Engineer: The target is holo-[acyl-carrier-protein] synthase from Oscillospiraceae: MLRCGCDIIEIERIKKSMEDPRFLQRVFTAGERDYFTQKNSAPQTVAGVFAAKEALVKLVGTGFRGLSFTDIEVVHTPQGKPYYRLAPRAAARLGDYEQLDLSISHDTGRAMAVAVCL

The starting binder is an antibody Fv: VH: QVQLVQSGAEVRKPGASVTVSCKTSGYTFTNFNMVWVRQAPGQGLEWMGVINPDDGKKYFAQKFKGRVTLTRDTSTSTVFMELSSLRSDDTAIYYCARGANNFYYRAKFSPLFFWGQGTLVTVSS VL: DIVMTQSPLSLPVTPGEAASISCRSSQSVVDSDGDTFLDWYLQKPGQSPQLLIYLLEYRHTGVPHRFSGSGSGTEFTLKISRVEAEDVGVYYCMQSLSGYTFGQGTKVEIK

This is the structural model for those sequences.
Amino acid sequence: MLRCGCDIIEIERIKKSMEDPRFLQRVFTAGERDYFTQKNSAPQTVAGVFAAKEALVKLVGTGFRGLSFTDIEVVHTPQGKPYYRLAPRAAARLGDYEQLDLSISHDTGRAMAVAVCL
Amino acid sequence: QVQLVQSGAEVRKPGASVTVSCKTSGYTFTNFNMVWVRQAPGQGLEWMGVINPDDGKKYFAQKFKGRVTLTRDTSTSTVFMELSSLRSDDTAIYYCARGANNFYYRAKFSPLFFWGQGTLVTVSS
Amino acid sequence: DIVMTQSPLSLPVTPGEAASISCRSSQSVVDSDGDTFLDWYLQKPGQSPQLLIYLLEYRHTGVPHRFSGSGSGTEFTLKISRVEAEDVGVYYCMQSLSGYTFGQGTKVEIK
């Protein structure tokens, strides 16, 4: 069954949140934080990954209660294409799907992500 | 619907080899690991090995290293398990079982969501 | 290897009664991220095993809600709230943190 979720976020909101290092550690995996460092901690990059986590939460819906954002990891191919890797407990809440795909985009003020599974 | 259909029963003499096939349908073959488990008559379940059919990476239970070969044919969506140097205590029902999605599931070993019907292999002189 | 030990090995039940099966691991089956790699399988007479519960507590698709799993890092329980005749068979716990290791099985029968 086809399912999707999407999220849009103001980059300035993320930029303010990044001032608190607890935000980065509670929301993002070590691998994601390493990726941000590679990208000079650009707020639009962080906002895109945050939107991707929210998009997946919306796709799963109420079944995501009790899980952490670090259970959803956004990884990038060498070509820069983002994809999800899920902790086993998060994958259990999603269910058994053939594909899980992700797209991230941003402009000067906002970042957006779409998650699709089938 | 996901189906795992195994090859038919086999009889072999000690010292021979046997190959059991597991043909899949109803899902994308390369997206999920395939696990082999056996069950001797009246006994419990015993893991033998696992293959990722996308890249061919394999892991084996220590007991079976050196005797089990796992291969796959992506054109026919089929996994093959070969057990060599057969002994009488290799008499068992052999099962294939499909795991979780190997791309987004962040763990090396996964639950066994779907099982084949089993293949009886009898080793007798 | 992680050893999985089940009790009881034989469990006669009357339909409508609750049933409880215990499983113990020789070491923790919880990884560094907190996931518990403990599954339960049922093998009905003459059939292949089928998944019931995975990652401690999650029911596989189509498994009735009368089945539930719980436990800690080394002690686990499968509960059947009201046993039905179709629930007979051998129940196996399995760890998947390090390879796959099954318990010895618990044979559930109608008495």

Where do they meet?

Analyst: Mainly along target residues 83 to 100, numbering each chain sequentially. Heavy-chain CDR-H3 pairs with the backbone of target L86 and reaches target E73 and D96, while CDR-H1 meets target E98. The light chain covers the target helix bearing P88 and R89. All structures and binding changes here are predictions, not measurements.

Engineer: The first trial is heavy-chain Y104N, in CDR-H3. The tyrosine packs against target L86, L94 and L100 and hydrogen-bonds to the backbones of L86, G95 and Y97. Would asparagine hold on more firmly?

Analyst: No, about as firmly, by prediction. It keeps the target L86 backbone pairing and L100 contact and bonds to the Y84 backbone, which may offset the lost ring. The starting design remains the reference.

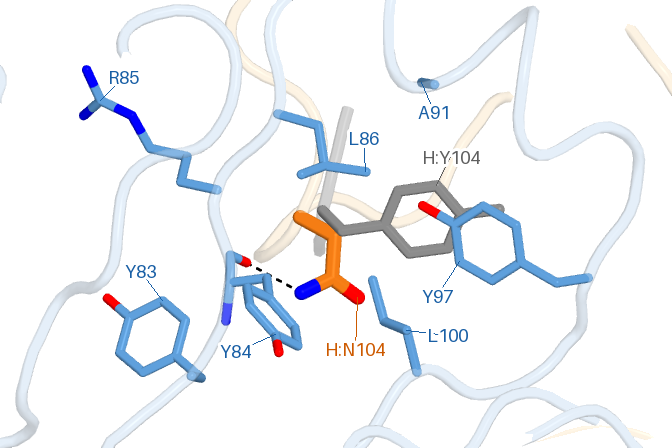
Heavy-chain Y104N near target Y84, L86 and L100, with the old side chain gray, the new one orange and target residues blue. Only one of the repeated predictions is pictured each time, with dashes for its possible hydrogen bonds; the discussion ignores those that don't recur across predictions.

Engineer: Light-chain L55V changes a CDR-L2 leucine resting on target P88. Should it bind worse than the reference?

Analyst: No, it is predicted to bind better. Valine touches both target P88 and R89, light-chain Y58 also reaches R89, and CDR-H3 gains backbone hydrogen bonds to target R85. The shorter side chain may let the helix settle closer. This becomes the reference.

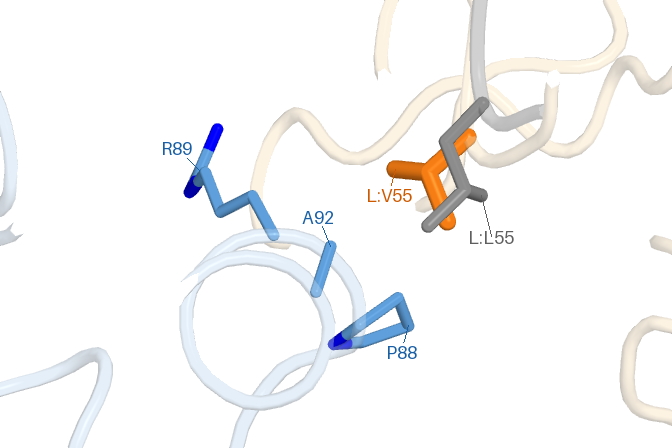
Light-chain L55V beside target P88, R89 and A92.

Engineer: Heavy-chain Y104N returns on this background, where the tyrosine has the same contacts as before. Weaker or stronger?

Analyst: Roughly equal in the predictions, so tyrosine stays. Asparagine again bonds to the target Y84 and L86 backbones, now lying against Y97 and L100. The backbone pairing may matter more than the ring.

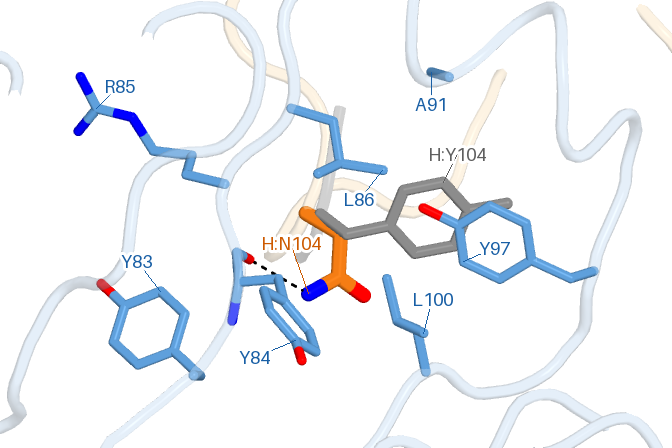
Heavy-chain Y104N among target Y84, L86, Y97 and L100.

Engineer: Heavy-chain G26, in CDR-H1, only grazes target E98. Would G26N be a gain or a loss?

Analyst: Neither is expected, and the edit is set aside. Asparagine finds no lasting target contact, probably because it sits at the rim.

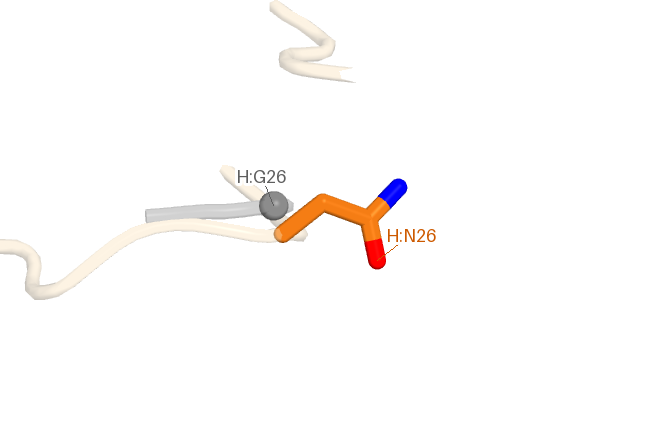
Heavy-chain G26N, with no target residue close enough to draw.

Engineer: Light-chain D35, in CDR-L1, lies against target P88 and R89, forming a salt bridge with R89 and a hydrogen bond to its backbone. What's the outcome of D35E?

Analyst: No meaningful computed shift, so the reference stands. Glutamate reproduces those contacts, suggesting there is room for a longer acid.

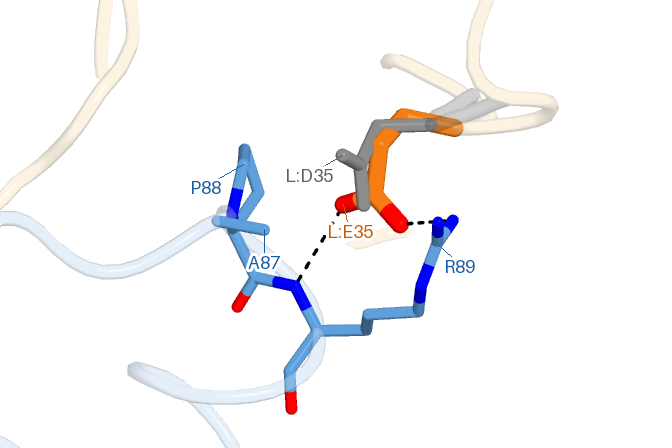
Light-chain D35E beside target A87, P88 and R89.

Engineer: Does light-chain D35W, replacing that same partner of target R89, make binding less effective?

Analyst: Yes, far less, as modelled. No reliable bound arrangement emerges, so its contacts are unknown. Losing the charge and adding a bulky ring are both plausible causes.

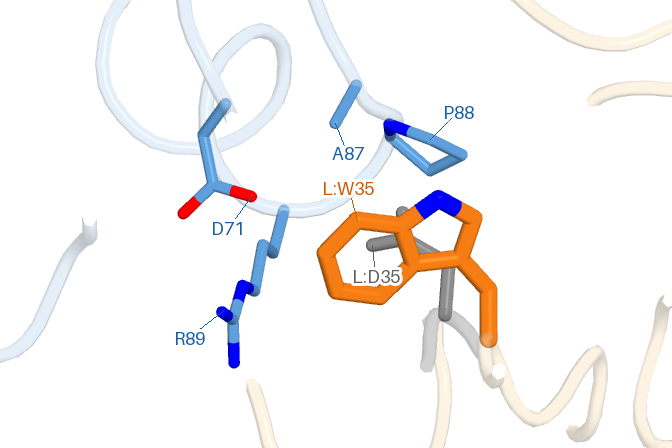
Light-chain D35W near target D71, P88 and R89.

Engineer: Heavy-chain R106, in CDR-H3, forms a salt bridge with target E73, bonds to the T70 and L86 backbones, and lies along R85, L86 and A87. Would R106L grip more firmly?

Analyst: No, the predicted grip is far weaker. Leucine keeps the backbone pairing and contact with target R85 and L86, but loses E73, T70 and A87. Hydrophobic packing apparently cannot replace arginine's long reach and charged tip.

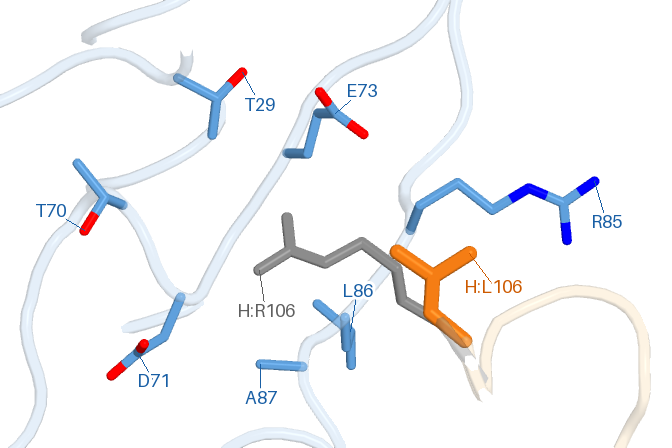
Heavy-chain R106L near target T70, E73, R85 and L86.

Engineer: Heavy-chain N101, also in CDR-H3, hydrogen-bonds to the backbones of target Y97 and E98. Should N101K bind worse than the reference?

Analyst: Yes, it is expected to be far worse. Lysine keeps only the target E98 bond, and heavy-chain Y104 stops packing against target L86. Despite the acidic target residues nearby, lysine forms no salt bridge, and its length may disturb how the loop sits.

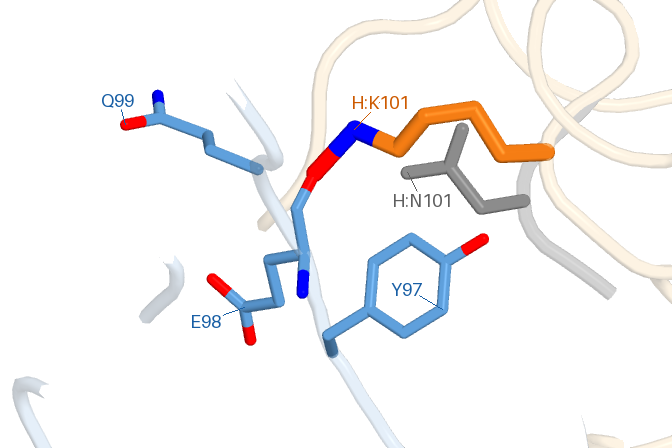
Heavy-chain N101K beside target Y97, E98 and Q99.

Engineer: Heavy-chain Y104F removes the hydroxyl from the tyrosine that bonds to the target G95 and Y97 backbones. Weaker or stronger?

Analyst: Probably neither; predicted binding is similar and the reference is unchanged. Those bonds go, but phenylalanine keeps the target L86 pairing and nestles against L86, L94, E98, Q99 and L100. Every residue tried here preserves that pairing and the L100 contact, which may explain the tolerance.

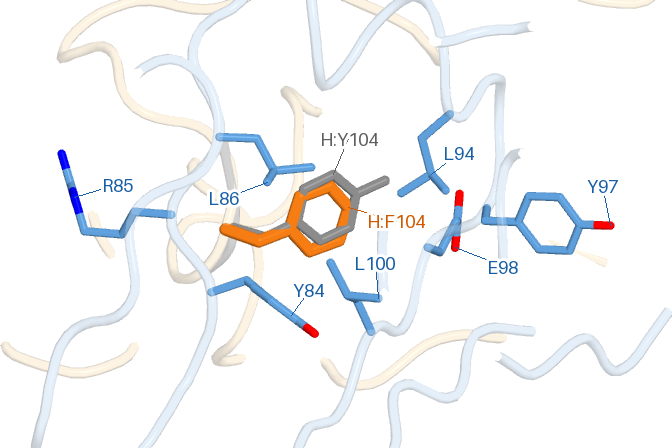
Heavy-chain Y104F among target L86, L94, E98 and L100.

Engineer: Light-chain D35Y puts tyrosine in place of the aspartate bridging to target R89. A gain or a loss?

Analyst: A large predicted loss. Tyrosine hydrogen-bonds to target D71 and touches A87, P88 and R89, but both polar links to R89 vanish. With glutamate tolerated and both aromatics costly, this position seems to need a carboxylate.

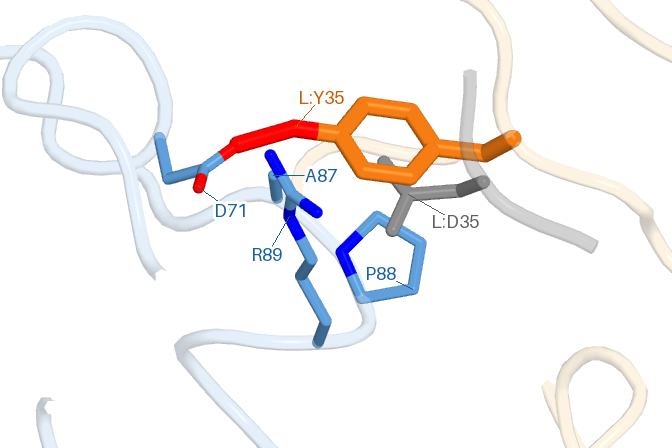
Light-chain D35Y near target D71, A87, P88 and R89.

Engineer: Heavy-chain Y27, in CDR-H1, makes only glancing contact with target E98. What comes of Y27N?

Analyst: A predicted improvement, and it joins light-chain L55V in the reference. Asparagine still just brushes target E98. At target Y97, heavy-chain Y104 gains packing while heavy-chain N101 loses its hydrogen bond. These contacts don't clearly explain the gain.

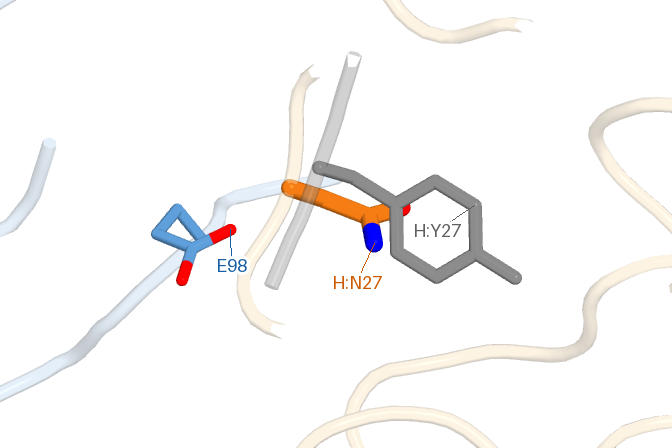
Heavy-chain Y27N near target E98.

Engineer: Heavy-chain F103, in CDR-H3, skims target Y84 and R85. Does F103K make the binder less effective?

Analyst: No, more effective by prediction, so it is carried forward too. Lysine lightly touches target Y83 and Y84. Heavy-chain N101 regains its bond to target Y97, while heavy-chain Y104 loses its packing there. Lysine makes no firm contact itself, so the benefit may be indirect.

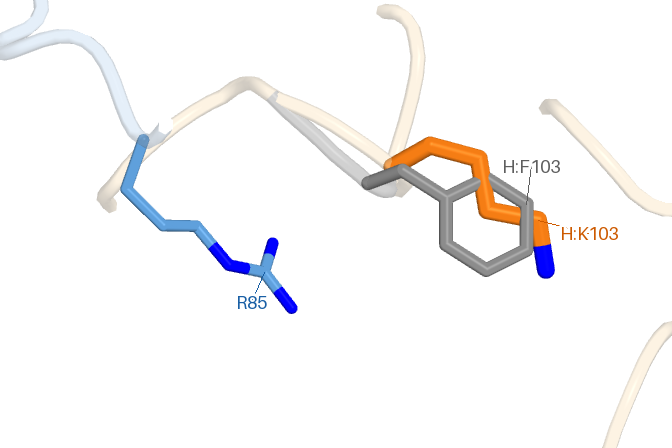
Heavy-chain F103K near target R85.

Engineer: Light-chain G34, in CDR-L1, scarcely reaches target R89. With G34S, would the binder hold on more firmly?

Analyst: No, the modelled hold is about the same, and glycine stays. Serine is equally peripheral, and an added backbone hydrogen bond from heavy-chain Y105 to target R85 seems to matter little.

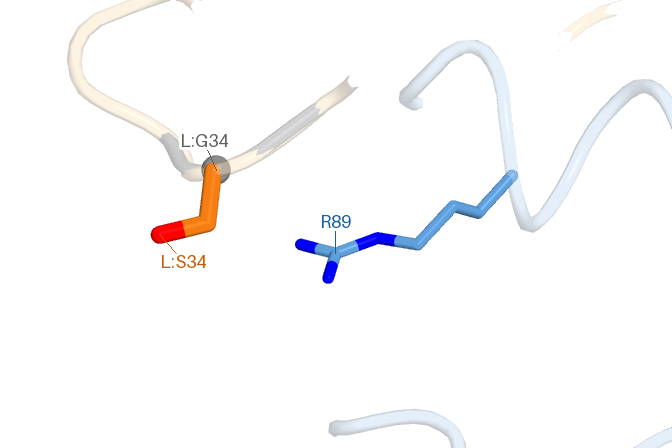
Light-chain G34S near target R89.

Engineer: Heavy-chain R106Y replaces the arginine that links to target E73 and T70 and lies along R85 to A87. Should it bind worse than the reference?

Analyst: Yes, far worse in the predictions. Tyrosine retains only the target R85 packing and L86 backbone pairing. Like leucine, it loses target E73 and T70, again pointing to the charged tip.

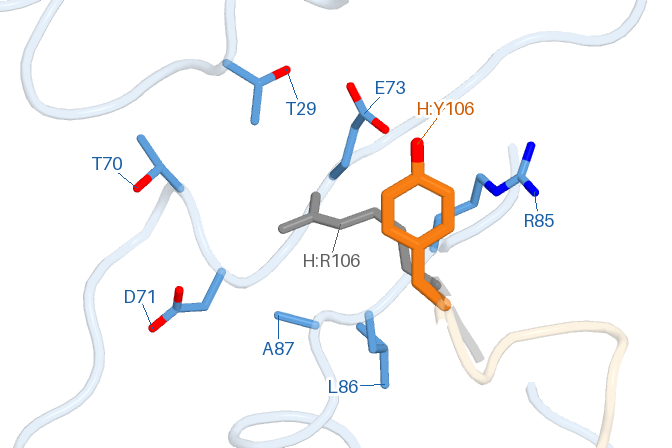
Heavy-chain R106Y near target T70, E73, R85 and L86.

Engineer: Which design comes out best overall?

Analyst: The one with light-chain L55V and heavy-chain Y27N+F103K. It is predicted to bind far better than the start, with a confidently modelled interface: VH: QVQLVQSGAEVRKPGASVTVSCKTSGNTFTNFNMVWVRQAPGQGLEWMGVINPDDGKKYFAQKFKGRVTLTRDTSTSTVFMELSSLRSDDTAIYYCARGANNKYYRAKFSPLFFWGQGTLVTVSS VL: DIVMTQSPLSLPVTPGEAASISCRSSQSVVDSDGDTFLDWYLQKPGQSPQLLIYVLEYRHTGVPHRFSGSGSGTEFTLKISRVEAEDVGVYYCMQSLSGYTFGQGTKVEIK

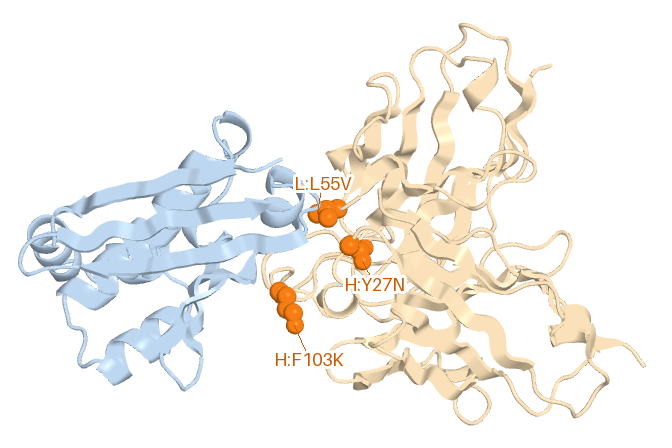
The final complex, with the target pale blue, the binder pale orange and side chains that differ from the start as orange spheres.

Engineer: What does this target want from a binder?

Analyst: The predictions favor two charged anchors: arginine at heavy-chain 106 facing target E73, and aspartate or glutamate at light-chain 35 facing target R89. They also favor asparagine at heavy-chain 101, against the target backbone at Y97 and E98. Heavy-chain 104 pairs with target L86 through its backbone and accepts tyrosine, phenylalanine or asparagine.

Around that core, they prefer compact valine at light-chain 55 against the target helix, and asparagine at heavy-chain 27 and lysine at heavy-chain 103 over aromatics that hardly touch the target. They argue against lysine at heavy-chain 101, and against trading either charged anchor for an uncharged, bulky side chain, even one that still packs against the target.